Nanobody changes against the ADP-ribose pyrophosphatase YjhB

A tryptophan in a loop near the start of the chain marks this site on YjhB, a NUDIX-family ADP-ribose pyrophosphatase from Marininema mesophilum. Beside it lie hydrophobic strands, a glycine-containing loop and the start of a helix. The binder is a 119-residue nanobody. Every structure and binding effect here comes from computation rather than experiment.

Target: MGVSVPWPILVKGVLLVGGKVLLLRNERGELELPGGRLEIGESPEKCLLRKIHGETQLSCVISTPPVDAWVFEGLPGREVFIVTYHCKCFDLSLLRVSDEHQEYSLISLGELDRKDLPEGYRRGILRAAKLETG

Starting nanobody: QVQLVESGGGLVQAGGSLRLSCAASGSIFGFSIMGWYRQAPGKQRELVAAIFSIDITKYADSVKGRFTISRDNAKNTVYLQMNSLKPGDTAVYYCNLIALGSAGTEDYWGQGTQVTVSS

Backbone model:
């Protein structure tokens, strides 16, 4: 007697290049990490790779376990679970942005204190960055 | 396969408290989210509270400040402390586990436990 979880789970990836993180600007002008909705039966890894490729044309691998999770209310009364993974992409020269996003940005880790970046994304980015300092 | 066993439901007067438990057994692969949903007669099943294995929580607005979810990762057990209960909290409460495994995301449910709040 299984009932699908009605509450969406989004998986998001932190891609770091030279002390900068890849962010996408959505139709509302907000910055977000690449990624998207996780479907039942789909692994977080497959979902995130599919979404990143669709959004940016990049092929990446993810690190497990996730580095962060949080609840985001993007619109009033519309809350989602966001699960954040550290990602590695091997060829950023292939970067393209899908029609769903108007642009991409590579933002320095020292410049993440911004009004257009939700705190949960900032926290996840900084946690992922610590994994690369080893 | 994962099995979920709920306990702690029952009849309580308004203003009272109950503590629900849900023990997960079997092989759980990867990162998981556990939570509680409820369904009253004639209503759709709704999220009450959820907890990630890294101790991040979410509550329905109707229960914020009254209910507390917690998790014992060593026992794979999730708890729901329900305080200041109201008749509107009457429902069957279901434990849920979503496993975010590399082989696929899996969705498990318990059989449910009845909570009845009398006025």
């Amino acid at each position: 007697m299984g009932v699908s979880v009605p509450w969406p789970i989004l998986v998001k990836g932190v891609l770091l290049v030279g002390g900068k993180v890849l962010l996408l600007r959505n139709e509302r002008g907000e910055l977000e990490l690449p990624g998207g909705r996780l479907e039942i039966g789909e692994s977080p890894e497959k979902c995130l790779l599919r979404k990143i490729h669709g959004e940016t044309q990049l092929s990446c691998v993810i690190s497990t376990p996730p580095v962060d999770a949080w609840v985001f209310e993007g619109l009033p009364g519309r809350e989602v679970f966001i699960v954040t993974y550290h990602c590695k992409c091997f060829d950023l020269s292939l970067l393209r942005v899908s029609d769903e996003h108007q642009e991409y940005s590579l933002i320095s880790l020292g410049e993440l204190d911004r009004k257009d970046l939700p705190e949960g994304y900032r926290r996840g980015i900084l946690r992922a960055a610590k994994l690369e300092t080893g | 396969q994962v099995q979920l066993v709920e306990s702690g439901g029952g009849l309580v007067q308004a203003g009272g408290s109950l503590r629900l438990s849900c023990a997960a057994s079997g092989s759980i692969f990867g990162f998981s989210i556990m939570g509680w949903y409820r369904q009253a007669p004639g209503k759709q099943r709704e999220l009450v509270a959820a907890i990630f294995s890294i101790d991040i929580t979410k509550y329905a607005d109707s229960v914020k400040g009254r209910f507390t979810i917690s998790r014992d990762n060593a026992k794979n057990t999730v708890y729901l402390q329900m305080n200041s209960l109201k008749p509107g909290d009457t429902a069957v409460y279901y434990c849920n586990l979503i496993a975010l495994g590399s082989a696929g995301t899996e969705d498990y449910w318990g059989q449910g436990t009845q909570v009845t709040v009398s006025s």

Numbering runs sequentially along each chain, without an antibody scheme. Changed residues belong to the nanobody, and the partners they touch belong to the target. Each mutant is built on, and compared with, the current lead, initially the starting nanobody.

Leu100Ala shortens a CDR3 side chain that rests against target Leu38 and Pro44. Predicted binding is weaker, and the mutant has no reliable placement. A methyl group probably covers too little of this hydrophobic patch.

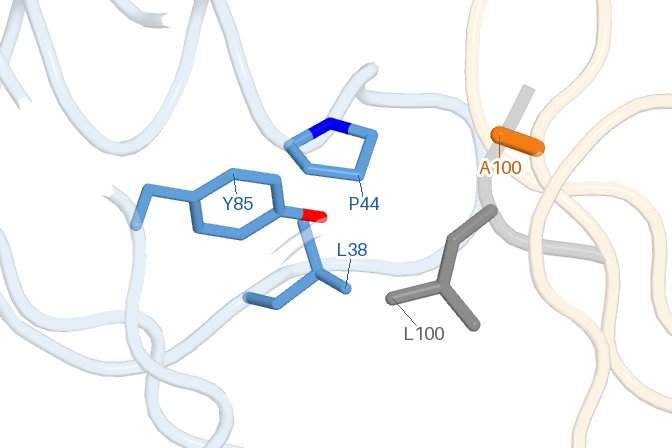
Leu100Ala overlaid on the earlier pose near Leu38 and Pro44, with the old side chain gray, the new one orange and target residues blue. The close-ups each come from a single predicted structure, whose polar contacts are dashed; only those that persist from model to model count as bonds in the text.

Phe52His, Ile54Leu and Ile56Thr all fall in CDR2. Phe52 lies against target Ala69, Phe81 and Val83, Ile56 touches Ala69, and Ile54 has no lasting partner. The result is weaker predicted binding, with no dependable pose. Two more polar side chains may suit the greasy strands poorly, though their effects cannot be separated.

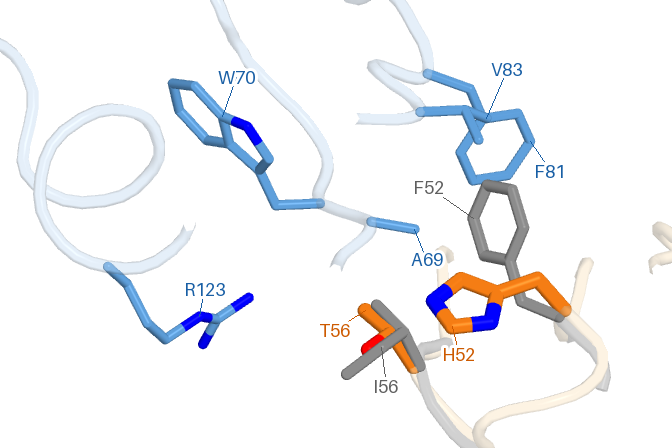
Phe52His and Ile56Thr overlaid on the earlier pose near target Ala69, Phe81 and Val83.

Phe52Leu replaces the same ring, alongside Asn96Arg and Ser102Ala at CDR3 positions that graze target Val5 and Ser43, respectively. Predicted binding comes out weaker, and the pose is uncertain. Leucine may not match the ring's coverage, but either companion change could be responsible.

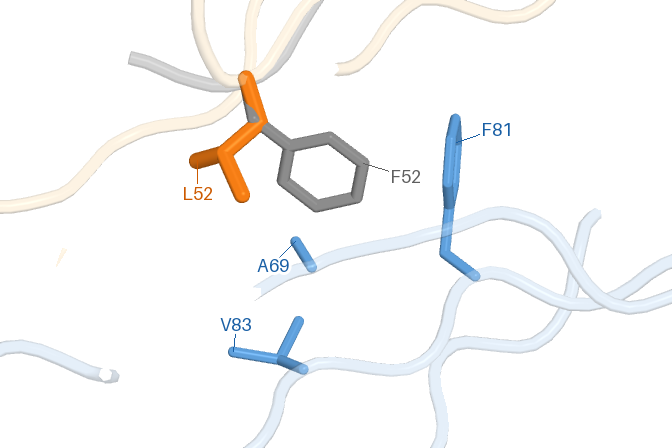
Phe52Leu overlaid on the earlier pose near target Ala69, Phe81 and Val83.

Phe31Ile, Lys58Asn and Thr105Val span all three CDRs. Phe31 touches target Pro66, while Lys58 lies along Trp7 and Val71 and forms a salt bridge with Glu79. Thr105 meets Leu38, pairs backbone to backbone with Gly41 and Glu42, and also hydrogen-bonds through its side chain to the Glu42 backbone. For this mutant predicted binding is weaker, without a trustworthy pose. Asparagine lacks the charge and valine the hydroxyl, so both losses may matter.

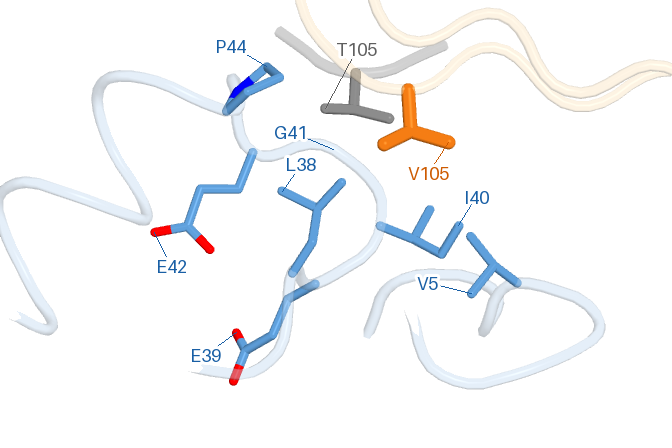
Thr105Val beside target Leu38, Gly41 and Glu42.

Leu100Phe puts a ring in place of the leucine against target Leu38 and Pro44. Predicted binding is much stronger, and this becomes the current lead. Phe100 reaches Ile9, Leu38, Phe81 and Val83, probably filling more of the hydrophobic surface in this background. The pose shifts too: nanobody Phe31 gains Ala69, and framework Tyr37 trades Pro6 for Ser4, hydrogen-bonding to its backbone. Nanobody Leu47 loses Trp7, and Lys58 loses Val71.

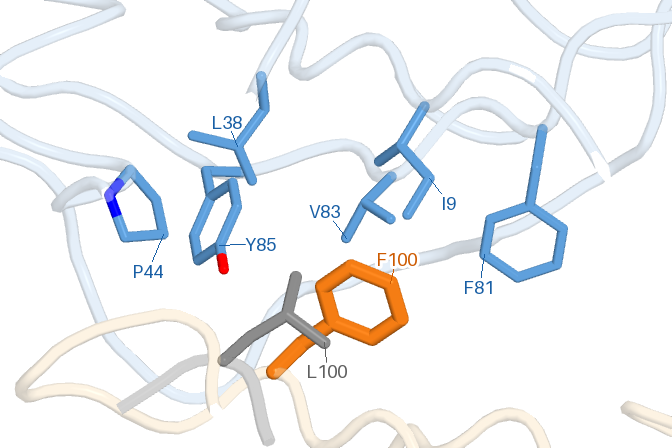
Leu100Phe among target Ile9, Leu38, Phe81 and Val83.

Phe31Tyr, Ala99Ser and Phe100Leu come next. Phe31 now touches target Pro66, Asp68 and Ala69, Ala99 has no regular partner, and Phe100 holds the patch just described. Predicted binding is much weaker, and no pose is convincing. Undoing the previous gain may contribute, but the other two changes confound that reading.

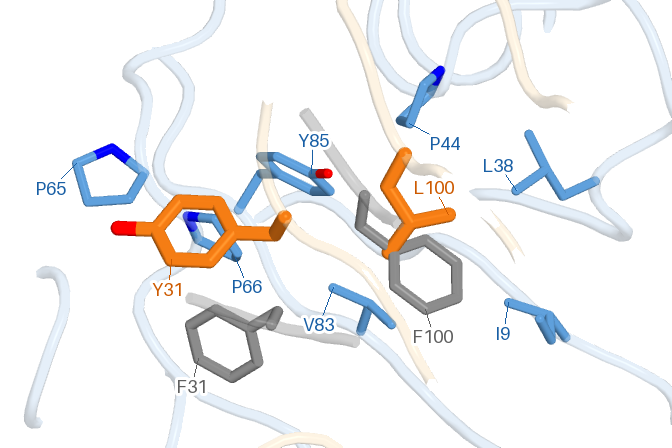
Phe100Leu and Phe31Tyr near target Ile9, Leu38, Pro66 and Val83.

Thr57Val and Gly101Ser alter residues that only brush target Trp7 and Pro44, respectively, while Asp107Ala removes a carboxylate lying against Ile40. Together they give stronger predicted binding, and all three enter the current lead. The new side chains make only glancing contacts: Val57 with Trp7, Ser101 with Ser43, Pro44 and Glu45, and Ala107 with Val3. Nanobody Phe31 and Phe100 both gain Pro44 but lose Ala69 and Phe81, respectively, and Ile98 loses Ile40. Removing a negative charge near an acidic loop might help, but the contacts offer no clear explanation.

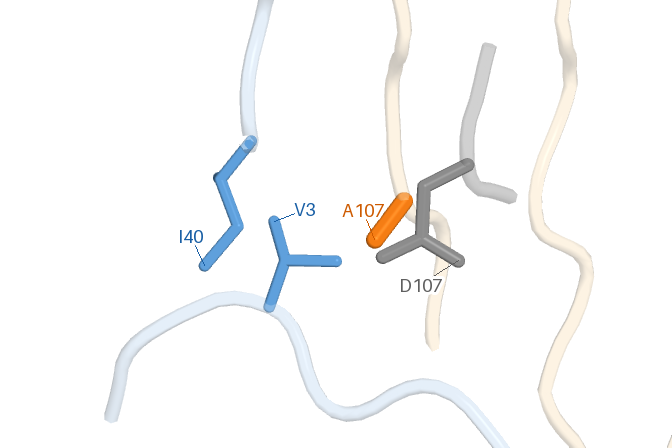
Asp107Ala near target Val3 and Ile40.

Lys58Arg, Ser101Leu and Thr105Ile enlarge three side chains. Lys58 now lies on target Pro6 and Trp7 and hydrogen-bonds to the Pro6 backbone, Ser101 skims the helix start, and Thr105 touches Gly41 and bonds to the Glu42 backbone. Much weaker predicted binding follows, with the placement unresolved. Crowding or the missing threonine hydroxyl could account for it.

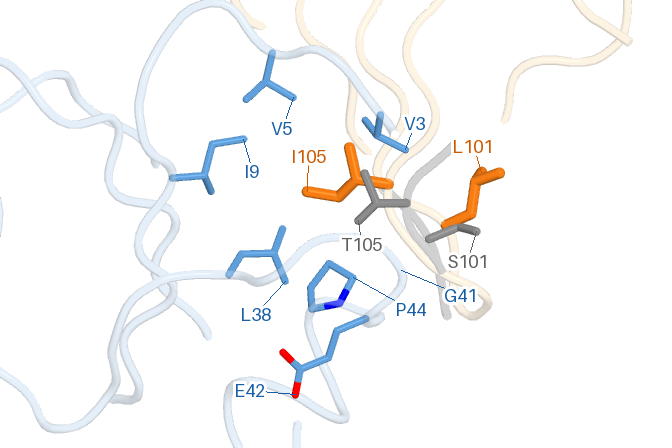
Thr105Ile and Ser101Leu near target Gly41, Glu42 and Pro44.

Ala50Tyr, Phe52Trp and Val57Lys rework CDR2, where Ala50 sits against target Pro6, Phe52 against Ala69 and Phe81, and Val57 at the edge of Trp7. Predicted binding is far weaker, and the nanobody finds no reliable position. There may be too little room for two larger aromatics so close together.

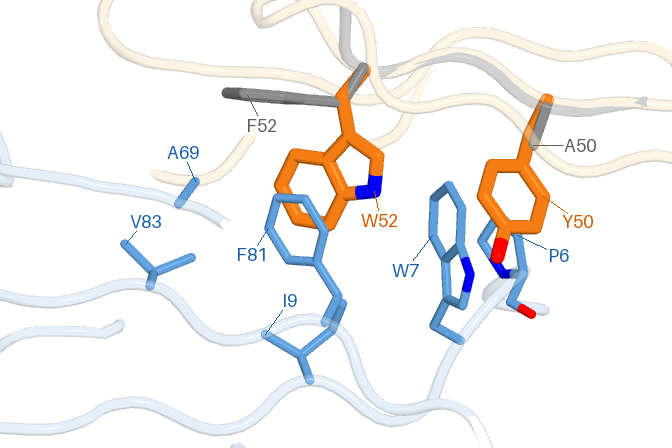
Phe52Trp and Ala50Tyr overlaid on the earlier pose near target Pro6, Trp7, Ala69 and Phe81.

Phe52Leu returns, now with Asn96Leu and Ser102Lys. Phe52 covers target Ala69 and Phe81, Asn96 has no persistent contact, and Ser102 grazes Ser43 and Glu45. The combination makes predicted binding much weaker and leaves the pose in doubt. This fits a preference for phenylalanine at 52, although both leucine mutants also change nanobody positions 96 and 102.

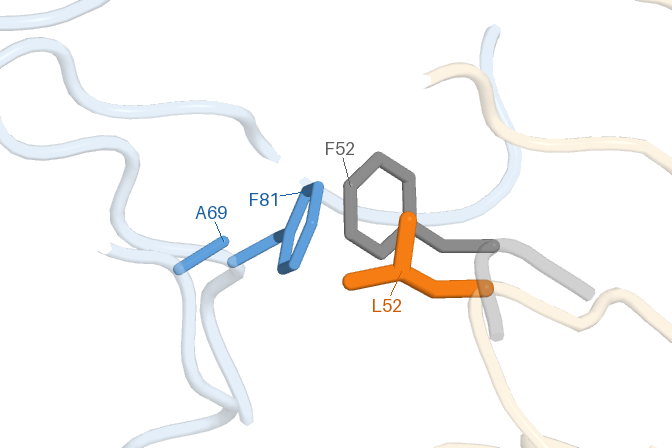
Phe52Leu beside target Ala69 and Phe81.

Lys58Met removes the amine near the target Pro6 backbone, Phe100Trp enlarges the ring on Ile9, Leu38 and Pro44, and Ser101Ala trims a marginal contact with the helix start. Here predicted binding is much weaker, with no credible pose. Methionine cannot replace the amine's hydrogen bond, and tryptophan may overfill the patch.

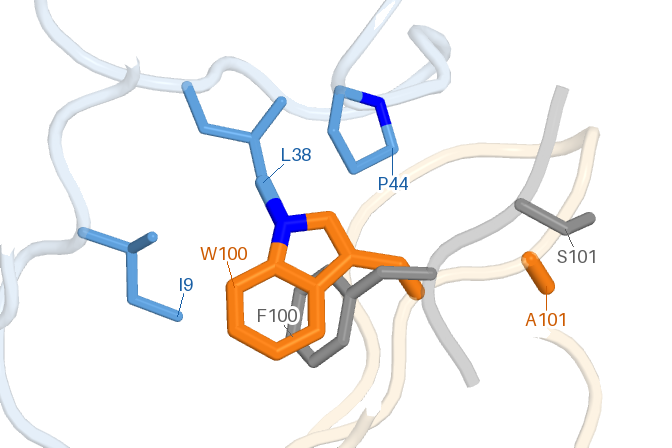
Phe100Trp and Ser101Ala near target Ile9, Leu38 and Pro44.

Phe52Trp, Lys58Ile and Thr105Arg replace the residues on target Ala69 and Phe81, on Pro6 and Trp7, and on Gly41 and Glu42, in that order. Predicted binding turns much weaker, and the arrangement is uncertain. With three contact regions disturbed at once, no single change can be blamed.

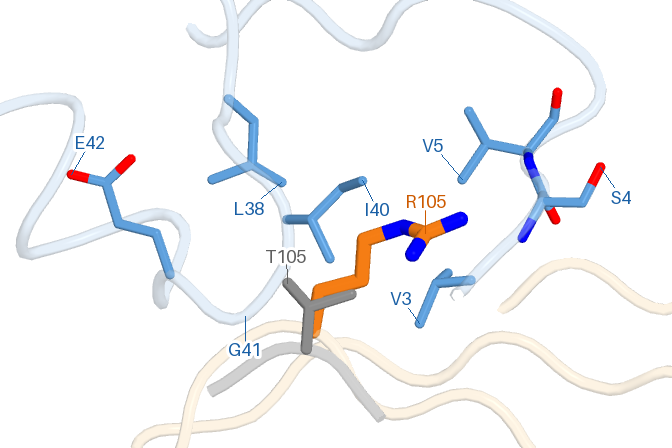
Thr105Arg overlaid on the earlier pose near target Leu38, Gly41 and Glu42.

Val57Thr and Ala107Asp restore starting residues where the current lead lightly touches target Trp7 and Val3, and Lys58Phe replaces the lysine on Pro6 and Trp7. The mutant shows much weaker predicted binding and no dependable placement. A ring cannot donate the lysine's hydrogen bond, and the reversions may also give back an earlier gain.

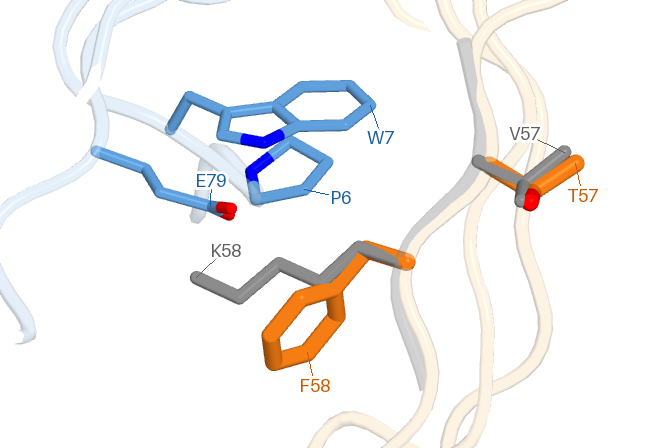
Lys58Phe and Val57Thr overlaid on the earlier pose near target Pro6, Trp7 and Glu79.

Phe31Tyr and Phe100Leu are paired again, this time with Ile54Lys. Phe31 touches target Pro44, Pro66 and Val83, Phe100 touches Ile9, Leu38 and Pro44, and Ile54 has no lasting partner. Predicted binding is stronger, and the current lead takes all three changes. Tyr31 lies across Pro66, Asp68, Ala69 and Val83 and hydrogen-bonds to the Asp68 backbone. Leu100 keeps only Ile9, and Lys54 stays free of regular contact. In CDR3, Ser102 gains hydrogen bonds to target Ser43 and Glu45, and Thr105 regains Leu38.

The new polar contacts may outweigh the smaller hydrophobic footprint at 100. The same pair fared badly earlier, with Ala99Ser and without the changes at nanobody positions 54, 57, 101 and 107, so its value seems to depend on context.

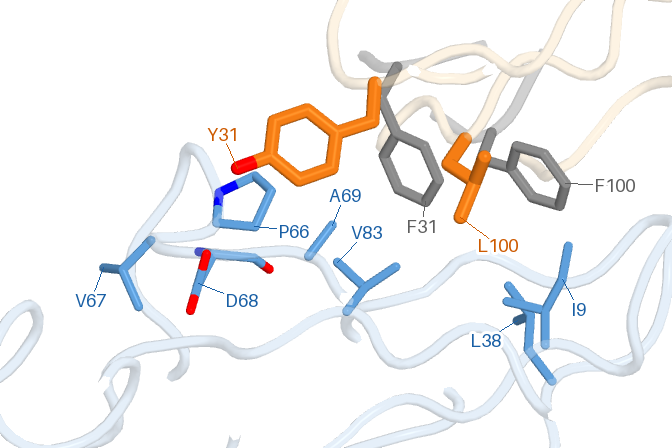
Phe31Tyr and Phe100Leu near target Ile9, Pro66, Asp68 and Ala69.

Leu100Gln, Ser102Phe and Gly104Ser all sit in CDR3. Leu100 touches target Ile9, Ser102 bonds to Ser43 through its backbone and also to Glu45, and Gly104 skims Gly41 to Ser43. Predicted binding ends up much weaker. In a shifted pose, Gln100 meets Leu38, Pro44 and Val83, Phe102 rests on Glu45, Ile62 and Thr64, and Ser104 only brushes the target. Nanobody Tyr37 loses Ser4, and Ile56 loses Trp70 and Phe81. The new contacts probably fail to repay the lost hydrogen bonds and a polar amide on a hydrophobic patch.

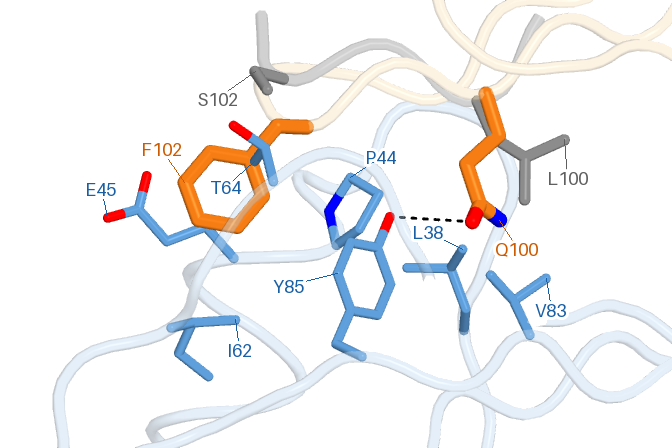
Ser102Phe and Leu100Gln near target Leu38, Pro44, Glu45 and Thr64.

Tyr31Pro, Phe52Leu and Leu100Gln replace the tyrosine bonded to target Asp68, the ring on Ala69 and Phe81, and the leucine on Ile9. Predicted binding is far weaker, with no settled pose. All three reduce hydrophobic cover of the strands, and proline may also distort CDR1.

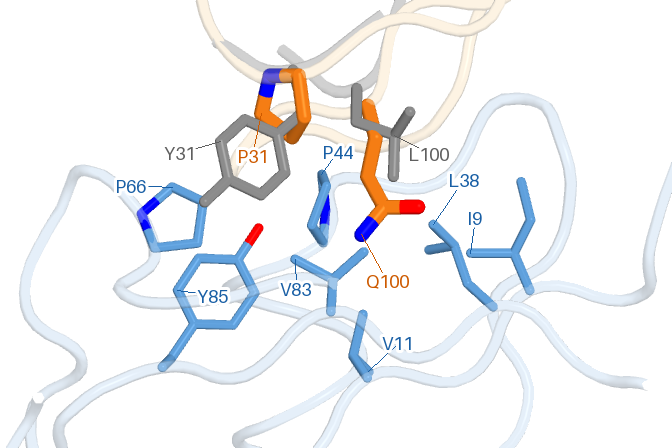
Tyr31Pro and Leu100Gln overlaid on the earlier pose near target Ile9, Leu38, Pro66 and Val83.

Tyr31Leu, Ile33Tyr and Thr105Leu alter the target Asp68 contact, an isoleucine against Trp7 and Phe81, and the threonine bonded to Gly41 and Glu42. This set yields much weaker predicted binding. Tyr33 adds Pro6 and a hydrogen bond to the Trp7 backbone, while nanobody Ile56 gains Val71 and Leu100 gains Pro44. However, Leu31 keeps only Pro66 and Val83, Leu105 merely grazes Ile9 and Leu38, and Tyr37 loses Ser4. The hydrogen bonds from nanobody positions 31, 102 and 105 all disappear, which probably outweighs the gains.

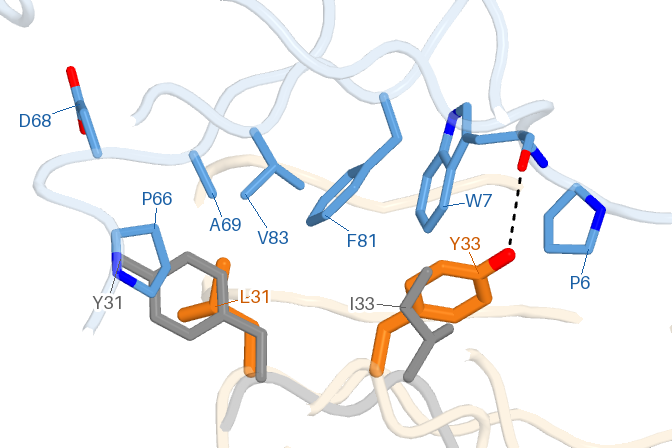
Tyr31Leu and Ile33Tyr near target Trp7, Pro66, Asp68 and Phe81.

The best design overall carries Phe31Tyr, Ile54Lys, Thr57Val, Gly101Ser and Asp107Ala, with position 100 back at leucine. Its predicted binding is much stronger than that of the start, and its interface is modelled with confidence.

Final nanobody: QVQLVESGGGLVQAGGSLRLSCAASGSIFGYSIMGWYRQAPGKQRELVAAIFSKDIVKYADSVKGRFTISRDNAKNTVYLQMNSLKPGDTAVYYCNLIALSSAGTEAYWGQGTQVTVSS

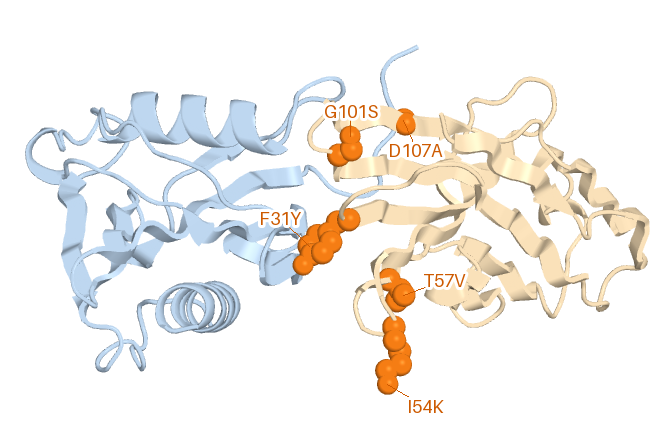
The final complex, with the target pale blue, the nanobody pale orange and side chains that differ from the start as orange spheres.

The predictions favor hydrophobic cover of the target's strands, edged by hydrogen bonds to its backbone. On the nanobody, that means tyrosine at 31 for Pro66 to Ala69, phenylalanine at 52 for Ala69 and Phe81, and isoleucines at 33 and 56 for Trp7 and Phe81. Small Ala50 and the long, hydrogen-bonding Lys58 suit target Pro6 and Trp7, while framework Tyr37, Leu47 and Trp109 cradle Ser4 and Pro6. In CDR3, position 100 favors leucine or phenylalanine near target Ile9, depending on background, and the small hydroxyl residues Ser102 and Thr105 hold the stretch from Gly41 to Glu45.

The predictions disfavor alanine at nanobody position 100 and, less certainly because they come only in combinations, glutamine or tryptophan there, extra bulk at 50, and the tested replacements of Phe52, Lys58, Ser102 and Thr105.